The target was NAD(P)H-quinone oxidoreductase subunit I, chloroplastic, from a bacterial source: MRKETLAAGGASALGKTRRGFCMSKYSIGINKKWCKSCGICIDFCPKNVLGFDEDGKVTLVNEEDCIGCEMCERRCPDYAIKVEGKAK

The starting binder was an antibody Fv: VH: QVQLQQSGPRLVRPSQTLSLTCAISGDSITNGYVLWSWIRQSPSRGLEWLGRTYSYYSVVNDYAVSVKSRITVNPDTSRNQFTLQLNSVTPEDTALYYCARMLVNLEEHAIYFDYWGQGTLVTVSS VL: QSALTQPASVSGSPGQSITISCTGTSSIPIGYFRVSWYQQHPDKAPKVLLYEVSIRASGVSSRFSGSKSGNTASLTISGLQAEDQADYHCSSRYRPRQWVFGGGTKLTVL

Predicted complex (target, then binder):
Amino acid sequence: MRKETLAAGGASALGKTRRGFCMSKYSIGINKKWCKSCGICIDFCPKNVLGFDEDGKVTLVNEEDCIGCEMCERRCPDYAIKVEGKAK
Amino acid sequence: QVQLQQSGPRLVRPSQTLSLTCAISGDSITNGYVLWSWIRQSPSRGLEWLGRTYSYYSVVNDYAVSVKSRITVNPDTSRNQFTLQLNSVTPEDTALYYCARMLVNLEEHAIYFDYWGQGTLVTVSS
Amino acid sequence: QSALTQPASVSGSPGQSITISCTGTSSIPIGYFRVSWYQQHPDKAPKVLLYEVSIRASGVSSRFSGSKSGNTASLTISGLQAEDQADYHCSSRYRPRQWVFGGGTKLTVL
């Protein structure tokens, strides 16, 4: 499995603490084409899951820390971000 | 209608903790569409954002990198106020300190400082 | 802490137009981010004039306008009046959950 390519910052040696790929109960879908670079979803995330990419678009930086609260989704008027796989 | 009223000592000795309070009227510290900030102003550095708190869903705080090791911002929901604590102060922390509300308007993609407290000049001197 | 770049001072005569610039640096690029503008009279707290680059806050005269091109935002005051004499500050985010102000511009009305 090429899980490093989903979260990788390059070809580095793997450590046991870096096995967060797809282990979260929640995933975050991002449509960067719809993102207006306002950063409000980032401001309201209680776990610092989100950041900016090189183009000022919202991107994931710590997806494993997501708690599924949907604050980011509820704070995006452009529907650029969605929380999936929510626990019920 | 929204008013921010600041209080706290104006003289603090080096190495001590600077502590200020911002009391909110006309709004709630738990408002889900605002963030509550501290900003300071000095002749040499101009306006500097120091940190903010948000306490609607849970308490979320962020601090400016330059003061992150020394700063705490605490909400107090029972008194509808929030505080600034800045540890280990030096004369370089002498400034006019403001609390401010950061208003969020989702439709406009906007976040900005719309209400400010009156300011408190804090002098750090022996 | 770094600041956005503003001219230290500008001046103009009543009735003229003036423009105040606010430019990001390599460490504080603002090309993708929104800029707000604040007016500050002596001994007063800042007051928001514009947010989202060009949207006027409630009660702000249409003589105040804003624009942004690339890494530079501009505040323009047309029909300059004596009461416009004040300090002017721009503000933007520059990282996730980090905000910055410009160094400030003193406007003198001659």
């Amino acid at each position: 499995m090429r899980k490093e390519t989903l979260a990788a910052g390059g070809a580095s040696a793997l450590g046991k603490t870096r096995r967060g790929f797809c282990m979260s109960k929640y995933s975050i879908g991002i449509n960067k084409k719809w993102c207006k670079s306002c950063g409000i979803c980032i401001d309201f995330c209680p776990k610092n899951v989100l950041g900016f990419d090189e183009d000022g678009k919202v991107t994931l930086v710590n997806e494993e820390d997501c708690i599924g609260c949907e604050m980011c989704e509820r704070r995006c008027p452009d529907y650029a971000i969605k929380v999936e796989g929510k626990a019920k | 209608q929204v008013q921010l009223q600041q209080s706290g000592p104006r003289l603090v000795r080096p190495s001590q903790t600077l502590s200020l309070t911002c009391a909110i009227s006309g709004d709630s510290i738990t408002n889900g569409y605002v963030l509550w900030s501290w900003i300071r102003q000095s002749p040499s550095r101009g306006l500097e954002w120091l940190g903010r708190t948000y306490s609607y869903y849970s308490v979320v705080n962020d601090y400016a990198v330059s003061v992150k090791s020394r700063i705490t911002v605490n909400p107090d929901t029972s008194r509808n106020q929030f505080t600034l604590q800045l540890n280990s102060v030096t004369p370089e922390d002498t400034a006019l300190y403001y609390c401010a509300r950061m208003l969020v308007n989702l439709e406009e993609h906007a976040i900005y400082f719309d209400y400010w407290g009156q300011g408190t000049l804090v002098t750090v001197s022996s | 802490q770094s600041a956005l770049t503003q001219p230290a001072s500008v001046s103009g005569s009543p009735g003229q137009s003036i423009t105040i610039s606010c430019t990001g640096t390599s460490s504080i690029p603002i090309g993708y981010f929104r800029v707000s503008w604040y007016q500050q009279h002596p001994d007063k707290a800042p007051k928001v004039l514009l947010y989202e680059v060009s949207i006027r806050a409630s009660g702000v005269s249409s003589r105040f306008s804003g624009s942004k091109s690339g890494n530079t935002a501009s505040l323009t005051i047309s029909g300059l009046q004596a009461e416009d004499q004040a300090d002017y500050h721009c503000s933007s985010r520059y990282r996730p959950r980090q905000w910055v102000f410009g160094g400030g511009t003193k406007l003198t009305v001659l």

The site combined a hydrophobic patch at Ile40 and Phe44 with acidic Asp43 and exposed backbone from Lys36 to Gly39. Phe52 faced the light chain, and Pro46, Met71 and Arg75 the heavy chain. Numbering is sequential along each chain, and residues without a chain label are the target's. All structures and binding outcomes described here were computed, not measured.

## Candidate 1

This candidate had aspartate in place of heavy-chain Gly32, valine in place of light-chain Phe33 and isoleucine in place of light-chain Arg34. The glycine's backbone had hydrogen-bonded to Arg75, the phenylalanine had touched Phe52, and the arginine had bonded to the backbone of Lys36 and Ser37.

It was predicted to bind worse. The Arg75 bond survived, but valine missed Phe52 and isoleucine's side chain could donate no hydrogen bonds, both plausible costs.

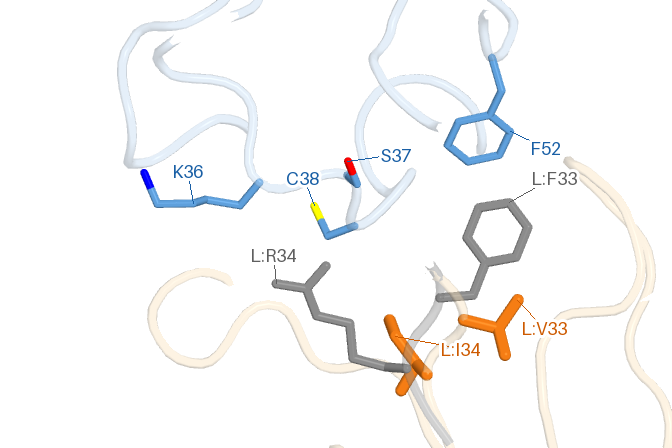
Light-chain Ile34 and Val33 near Lys36, Ser37 and Phe52, with old side chains gray, new ones orange and target residues blue. Each close-up shows one of several predicted models, with close polar atoms joined by dashes; the discussion ignores those that don't recur across predictions.

## Candidate 2

Phenylalanine stood in place of heavy-chain Leu35, glutamate in place of heavy-chain Val104 and glycine in place of light-chain Arg95. The leucine had met Phe44 and the valine Ile40 and Phe44, while the arginine had grazed Phe52.

The replacements were expected to reduce affinity. Both new heavy-chain residues touched Asp43 and Phe44, and repulsion between glutamate and Asp43 probably contributed.

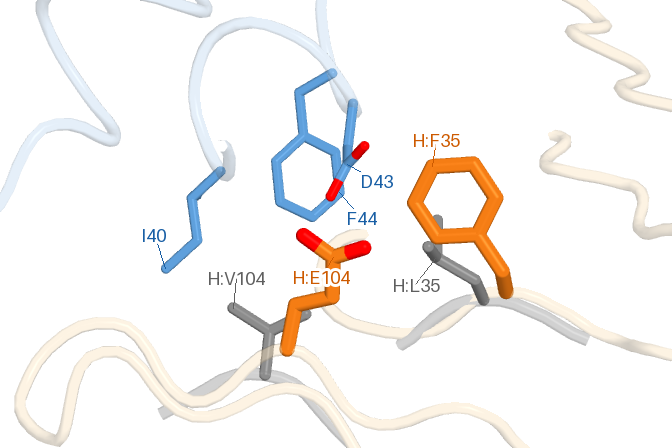
Heavy-chain Glu104 and Phe35 beside Ile40, Asp43 and Phe44.

## Candidate 3

Lysine went in place of heavy-chain Arg52, which had bonded to the Asp43 backbone. CDR-L1 received phenylalanine in place of light-chain Tyr32, against Asp55 and Gly56, and serine in place of light-chain Arg34, the partner of Lys36 and Ser37.

The combination was predicted to be harmful. Phenylalanine kept the tyrosine's contacts, but lysine only brushed Asp43 and serine held nothing steadily, suggesting that the arginines' reach mattered.

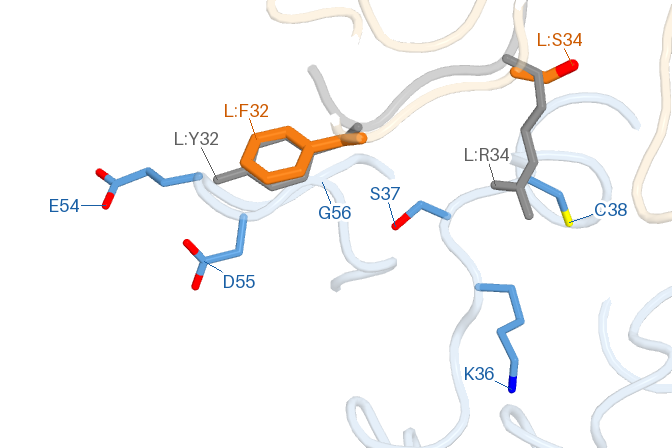
Light-chain Phe32 and Ser34 with Lys36, Ser37, Asp55 and Gly56.

## Candidate 4

The replacements were glutamine in place of heavy-chain Gly32, bonded to Arg75; methionine in place of heavy-chain Tyr57, against Cys69; and tyrosine in place of heavy-chain His109, bonded to Asp78.

Predicted binding worsened. Glutamine and tyrosine preserved their predecessors' contacts, whereas methionine left Cys69. That loss may have counted, as may the separation of heavy-chain Tyr33 from Arg75.

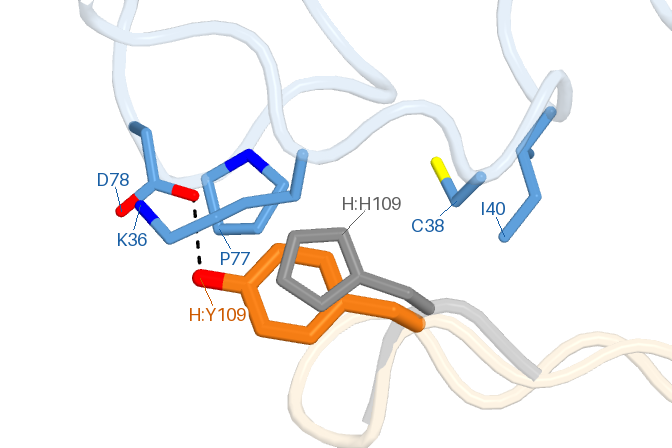
Heavy-chain Tyr109 among Lys36, Cys38, Pro77 and Asp78, with the parent overlaid on the new pose.

## Candidate 5

Isoleucine in place of heavy-chain Gly32, by Arg75, accompanied proline in place of light-chain Phe33, on Phe52, and lysine in place of light-chain Arg93. This CDR-L3 arginine had bonded to the Cys38 backbone, lain across Gly39 and Phe52, and formed a salt bridge with Asp43.

Affinity was expected to fall sharply. Lysine retained the bond and the bridge, but neither it nor proline touched Phe52, and light-chain Tyr32 left Asp55 and Gly56. Conserving the charge apparently could not offset the lost packing.

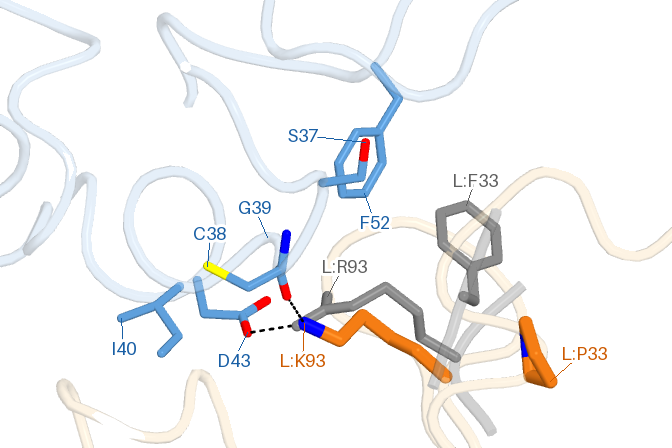
Light-chain Lys93 and Pro33 near Cys38, Gly39, Asp43 and Phe52.

## Candidate 6

Isoleucine was put in place of heavy-chain Tyr54, which had touched Phe44 and Met71 and bonded to Arg75. Valines went in place of light-chain Arg93, the partner of Asp43, and light-chain Pro96, which had rested on Gly51 and Phe52.

This candidate was predicted to bind far worse. No reliable pose emerged, so removal of the arginine's polar network remained only a possible explanation.

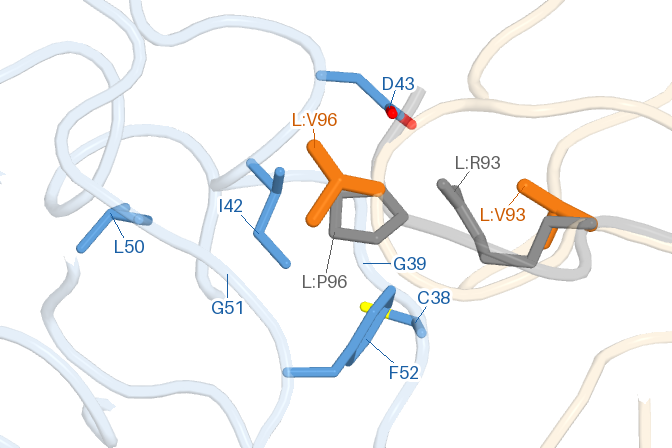
Light-chain Val93 and Val96, laid onto the parent's pose, near Asp43, Gly51 and Phe52.

## Candidate 7

This candidate carried asparagine in place of heavy-chain Thr30, glutamate in place of heavy-chain Ser58 and isoleucine in place of heavy-chain Leu106. The threonine had made no lasting contact, the serine had skimmed Pro46, and the leucine had touched Ile40 and Arg75.

It was predicted to bind better and became the parent. Glutamate, in CDR-H2, lay against Pro46 and formed a salt bridge with Lys47. Asparagine stayed free, isoleucine kept only Arg75, and heavy-chain Tyr56 gained Met71. The new charge pair was the likeliest benefit, though it was never tested alone.

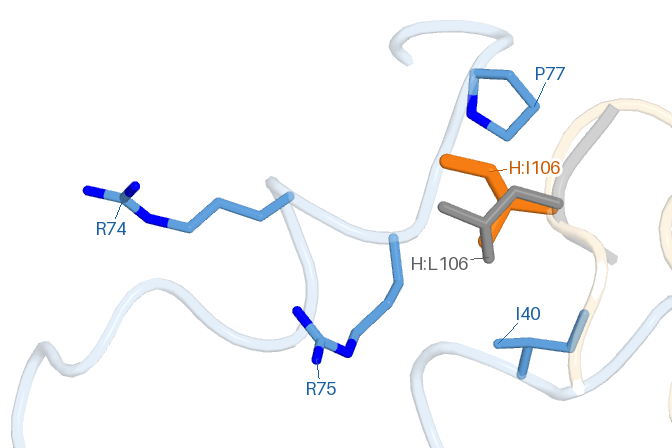
Heavy-chain Ile106 with Ile40, Arg74, Arg75 and Pro77.

## Candidate 8

Phenylalanine in place of light-chain Tyr32 joined leucine in place of light-chain Arg93 and tyrosine in place of light-chain Pro96. The old tyrosine had met Asp55 and Gly56, and the proline Phe52; the arginine had linked Asp43 with the backbone of Cys38 and Gly39.

The set was predicted to be very harmful, and the complex could not be placed with confidence. Leucine's inability to make those polar links was a likely factor.

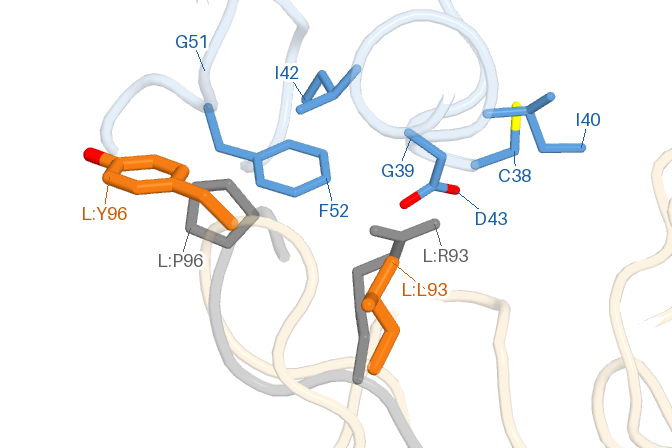
Light-chain Tyr96 and Leu93, laid onto the parent's pose, near Cys38, Asp43 and Phe52.

## Candidate 9

Tyrosine stood in place of heavy-chain Gly32, by Arg75, and lysine in place of heavy-chain Arg52, which in this parent formed a salt bridge with Asp43. Phenylalanine went in place of light-chain Pro96, on Phe52.

A large reduction in affinity was expected. Although tyrosine added packing against Arg75, lysine lost the bridge and phenylalanine met Gly51 instead of Phe52. Either loss could have contributed.

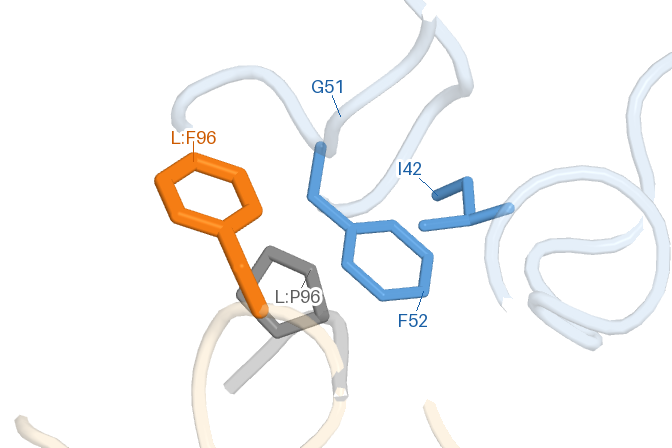
Light-chain Phe96 with Ile42, Gly51 and Phe52.

## Candidate 10

Alanine went in place of heavy-chain Gly32, by Arg75, and phenylalanine in place of light-chain Tyr32, on Asp55 and Gly56. Tryptophan stood in place of heavy-chain Tyr57, which had spanned Pro46, Ile67, Cys69 and Met71.

The replacements were predicted to be harmless but offered no clear gain, so the parent was kept. Alanine and phenylalanine preserved the old contacts, suggesting that the light-chain hydroxyl was dispensable. Tryptophan still covered Cys69 and Met71.

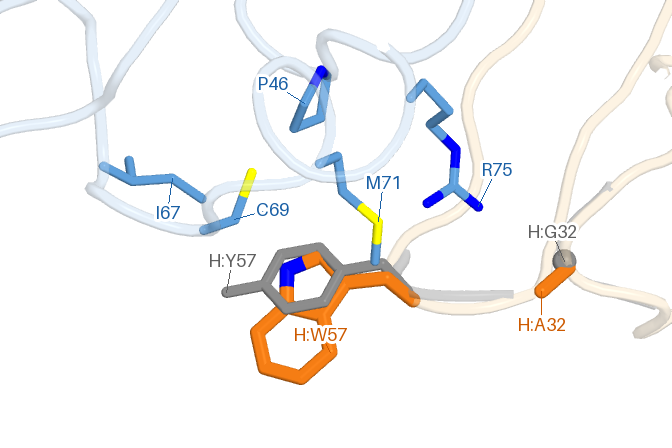
Heavy-chain Trp57 and Ala32 with Pro46, Cys69, Met71 and Arg75.

## Candidate 11

Valines appeared in place of heavy-chain Ile106, on Arg75, and light-chain Pro96, on Phe52. Tyrosine went in place of light-chain Arg95, at the edge of Phe52.

This candidate was predicted to bind worse. The replaced positions kept their contacts, offering no direct explanation. Nearby, light-chain Phe33 lost Phe52 and light-chain Tyr32 exchanged Asp55 for Phe52, perhaps because removing the rigid proline disturbed the loops.

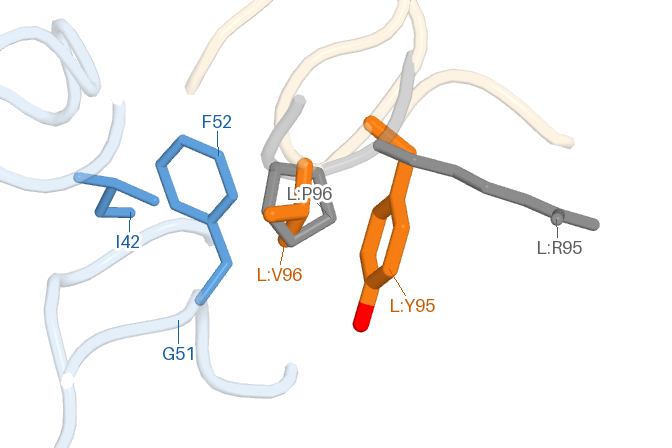
Light-chain Val96 and Tyr95 near Ile42, Gly51 and Phe52.

## Candidate 12

The replacements were tryptophan in place of light-chain Tyr32, isoleucine in place of light-chain Phe33 and tyrosine in place of light-chain Arg93. Together the old residues had engaged Cys38, Gly39, Asp43, Phe52, Asp55 and Gly56.

They were expected to reduce affinity greatly once exchanged. Tryptophan found no stable partner and isoleucine shifted to Ser37. Tyrosine hydrogen-bonded to Asp43 but supplied neither the salt bridge nor the backbone bonds, probably a poor trade.

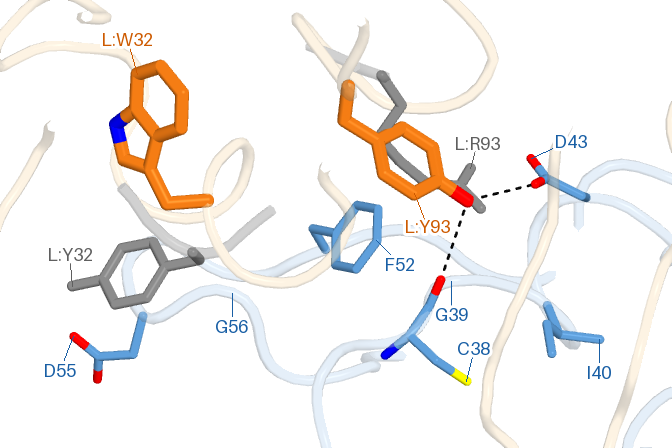
Light-chain Tyr93 and Trp32 with Cys38, Asp43, Phe52 and Asp55.

## Candidate 13

CDR-H3 received alanine in place of heavy-chain Val104, on Ile40 and Phe44, and glutamine in place of heavy-chain Glu108, which had no steady partner. Lysine went in place of light-chain Arg97, which had bonded to Asn48 and the backbone of Ile42 and Cys45.

The set was predicted to be helpful and gave the new parent. Alanine kept both contacts, while heavy-chain Ile106 and heavy-chain Ile111 reached Ile40, the latter also meeting Asp43. Lysine retained the Cys45 and Asn48 bonds and lay against Ile42 and Asp43; glutamine remained free. The smaller alanine may have let the loop settle closer, but its share was not isolated.

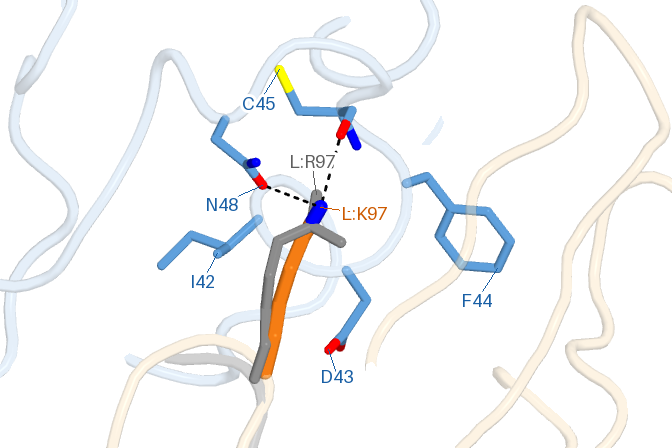
Light-chain Lys97 among Ile42, Asp43, Cys45 and Asn48.

## Candidate 14

Alanine in place of heavy-chain Val34 came with tyrosine in place of heavy-chain Leu103 and valine in place of light-chain Ile30. Only the old valine had reached the target, grazing Phe44.

Predicted binding was about the same, and the parent stood. Alanine still grazed Phe44 and the others made no lasting contact. Their peripheral positions probably explained the tolerance, despite some shifts in neighbouring contacts.

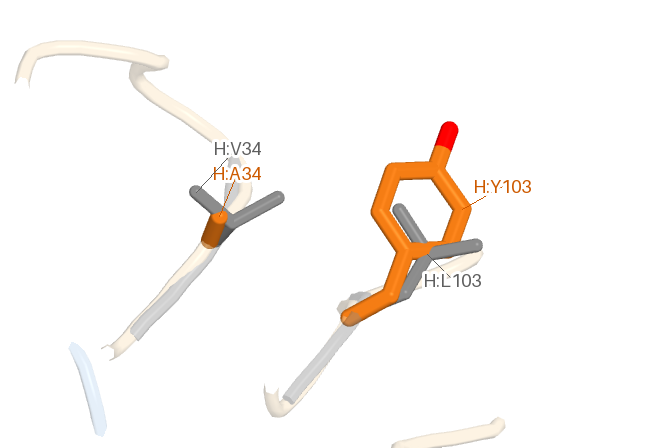
Heavy-chain Ala34 and Tyr103, with the parent overlaid on the new pose and no target residue close enough to draw.

## Candidate 15

Asparagine went in place of heavy-chain Tyr54, which had touched Phe44 and bonded to Arg75. Leucine stood in place of light-chain Tyr32, on Asp55 and Gly56, and alanine in place of light-chain Arg95, bordering Phe52.

Little change in affinity was expected, and the parent was retained. Asparagine kept Phe44, leucine kept Asp55 and alanine skimmed Phe52. The lost Arg75 bond and Gly56 contact therefore seemed dispensable here.

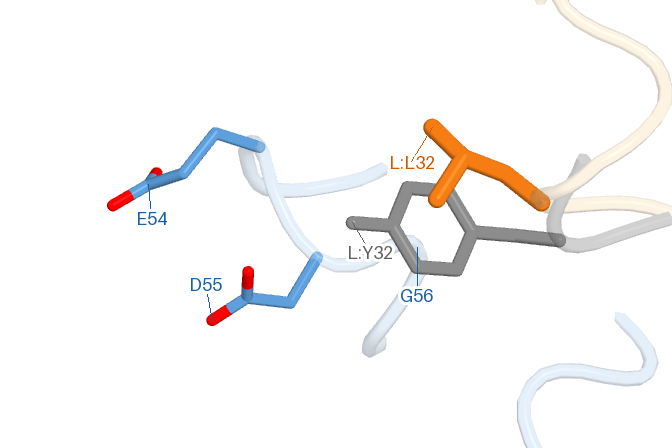
Light-chain Leu32 beside Glu54, Asp55 and Gly56.

## Candidate 16

Histidines stood in place of heavy-chain Ile111, on Ile40 and Asp43, and light-chain Pro96, on Gly51 and Phe52. Serine went in place of light-chain Arg93, which had engaged Cys38, Gly39, Asp43 and Phe52.

The candidate was predicted to bind far worse and yielded no dependable pose. Short, uncharged serine presumably could not stand in for arginine, although the histidines may also have hurt.

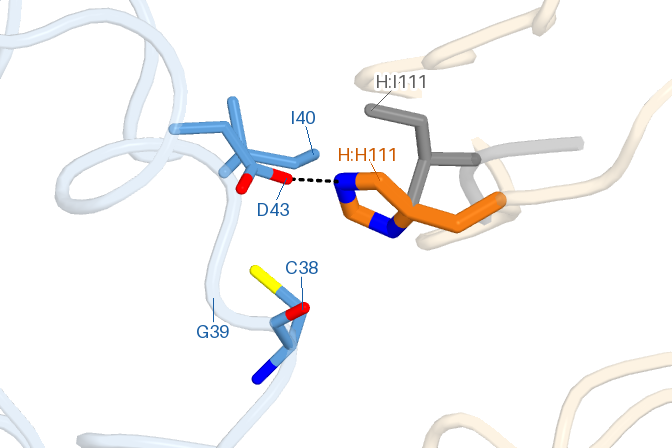
Heavy-chain His111 with Cys38, Gly39, Ile40 and Asp43.

## The resulting design

Candidate 13 was the best overall and was predicted to bind far better than the starting Fv. It combined heavy-chain Asn30, Glu58 and Ile106 from candidate 7 with heavy-chain Ala104 and Gln108 and light-chain Lys97.

Its sequence was: VH: QVQLQQSGPRLVRPSQTLSLTCAISGDSINNGYVLWSWIRQSPSRGLEWLGRTYSYYEVVNDYAVSVKSRITVNPDTSRNQFTLQLNSVTPEDTALYYCARMLANIEQHAIYFDYWGQGTLVTVSS VL: QSALTQPASVSGSPGQSITISCTGTSSIPIGYFRVSWYQQHPDKAPKVLLYEVSIRASGVSSRFSGSKSGNTASLTISGLQAEDQADYHCSSRYRPKQWVFGGGTKLTVL

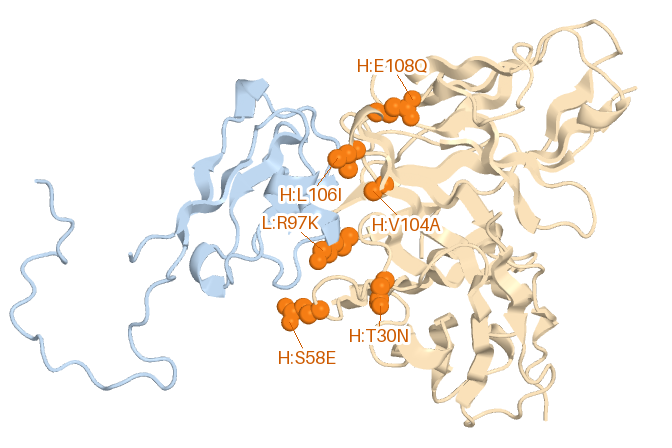
The final complex, with the target pale blue, the binder pale orange and side chains differing from the start as orange spheres.

The predictions favored arginines around Asp43 and the exposed backbone: light-chain Arg93, light-chain Arg34 and heavy-chain Arg52. Every candidate lacking the first fared far worse, even with lysine there, although other replacements always came along. Light-chain Phe33 and light-chain Pro96, both against Phe52, were likewise replaced only in losing candidates.

The favored combinations put an acid at heavy-chain 58 opposite Lys47, a lysine at light-chain 97 bonding to Cys45 and Asn48, and a small nonpolar residue at heavy-chain 104, with nearby isoleucines covering Ile40. Light-chain 32 tolerated phenylalanine or leucine, heavy-chain 54 asparagine, and heavy-chain 57 another aromatic ring. The predictions argued against placing an acid beside Asp43, shortening the three anchoring arginines or uncovering Phe52.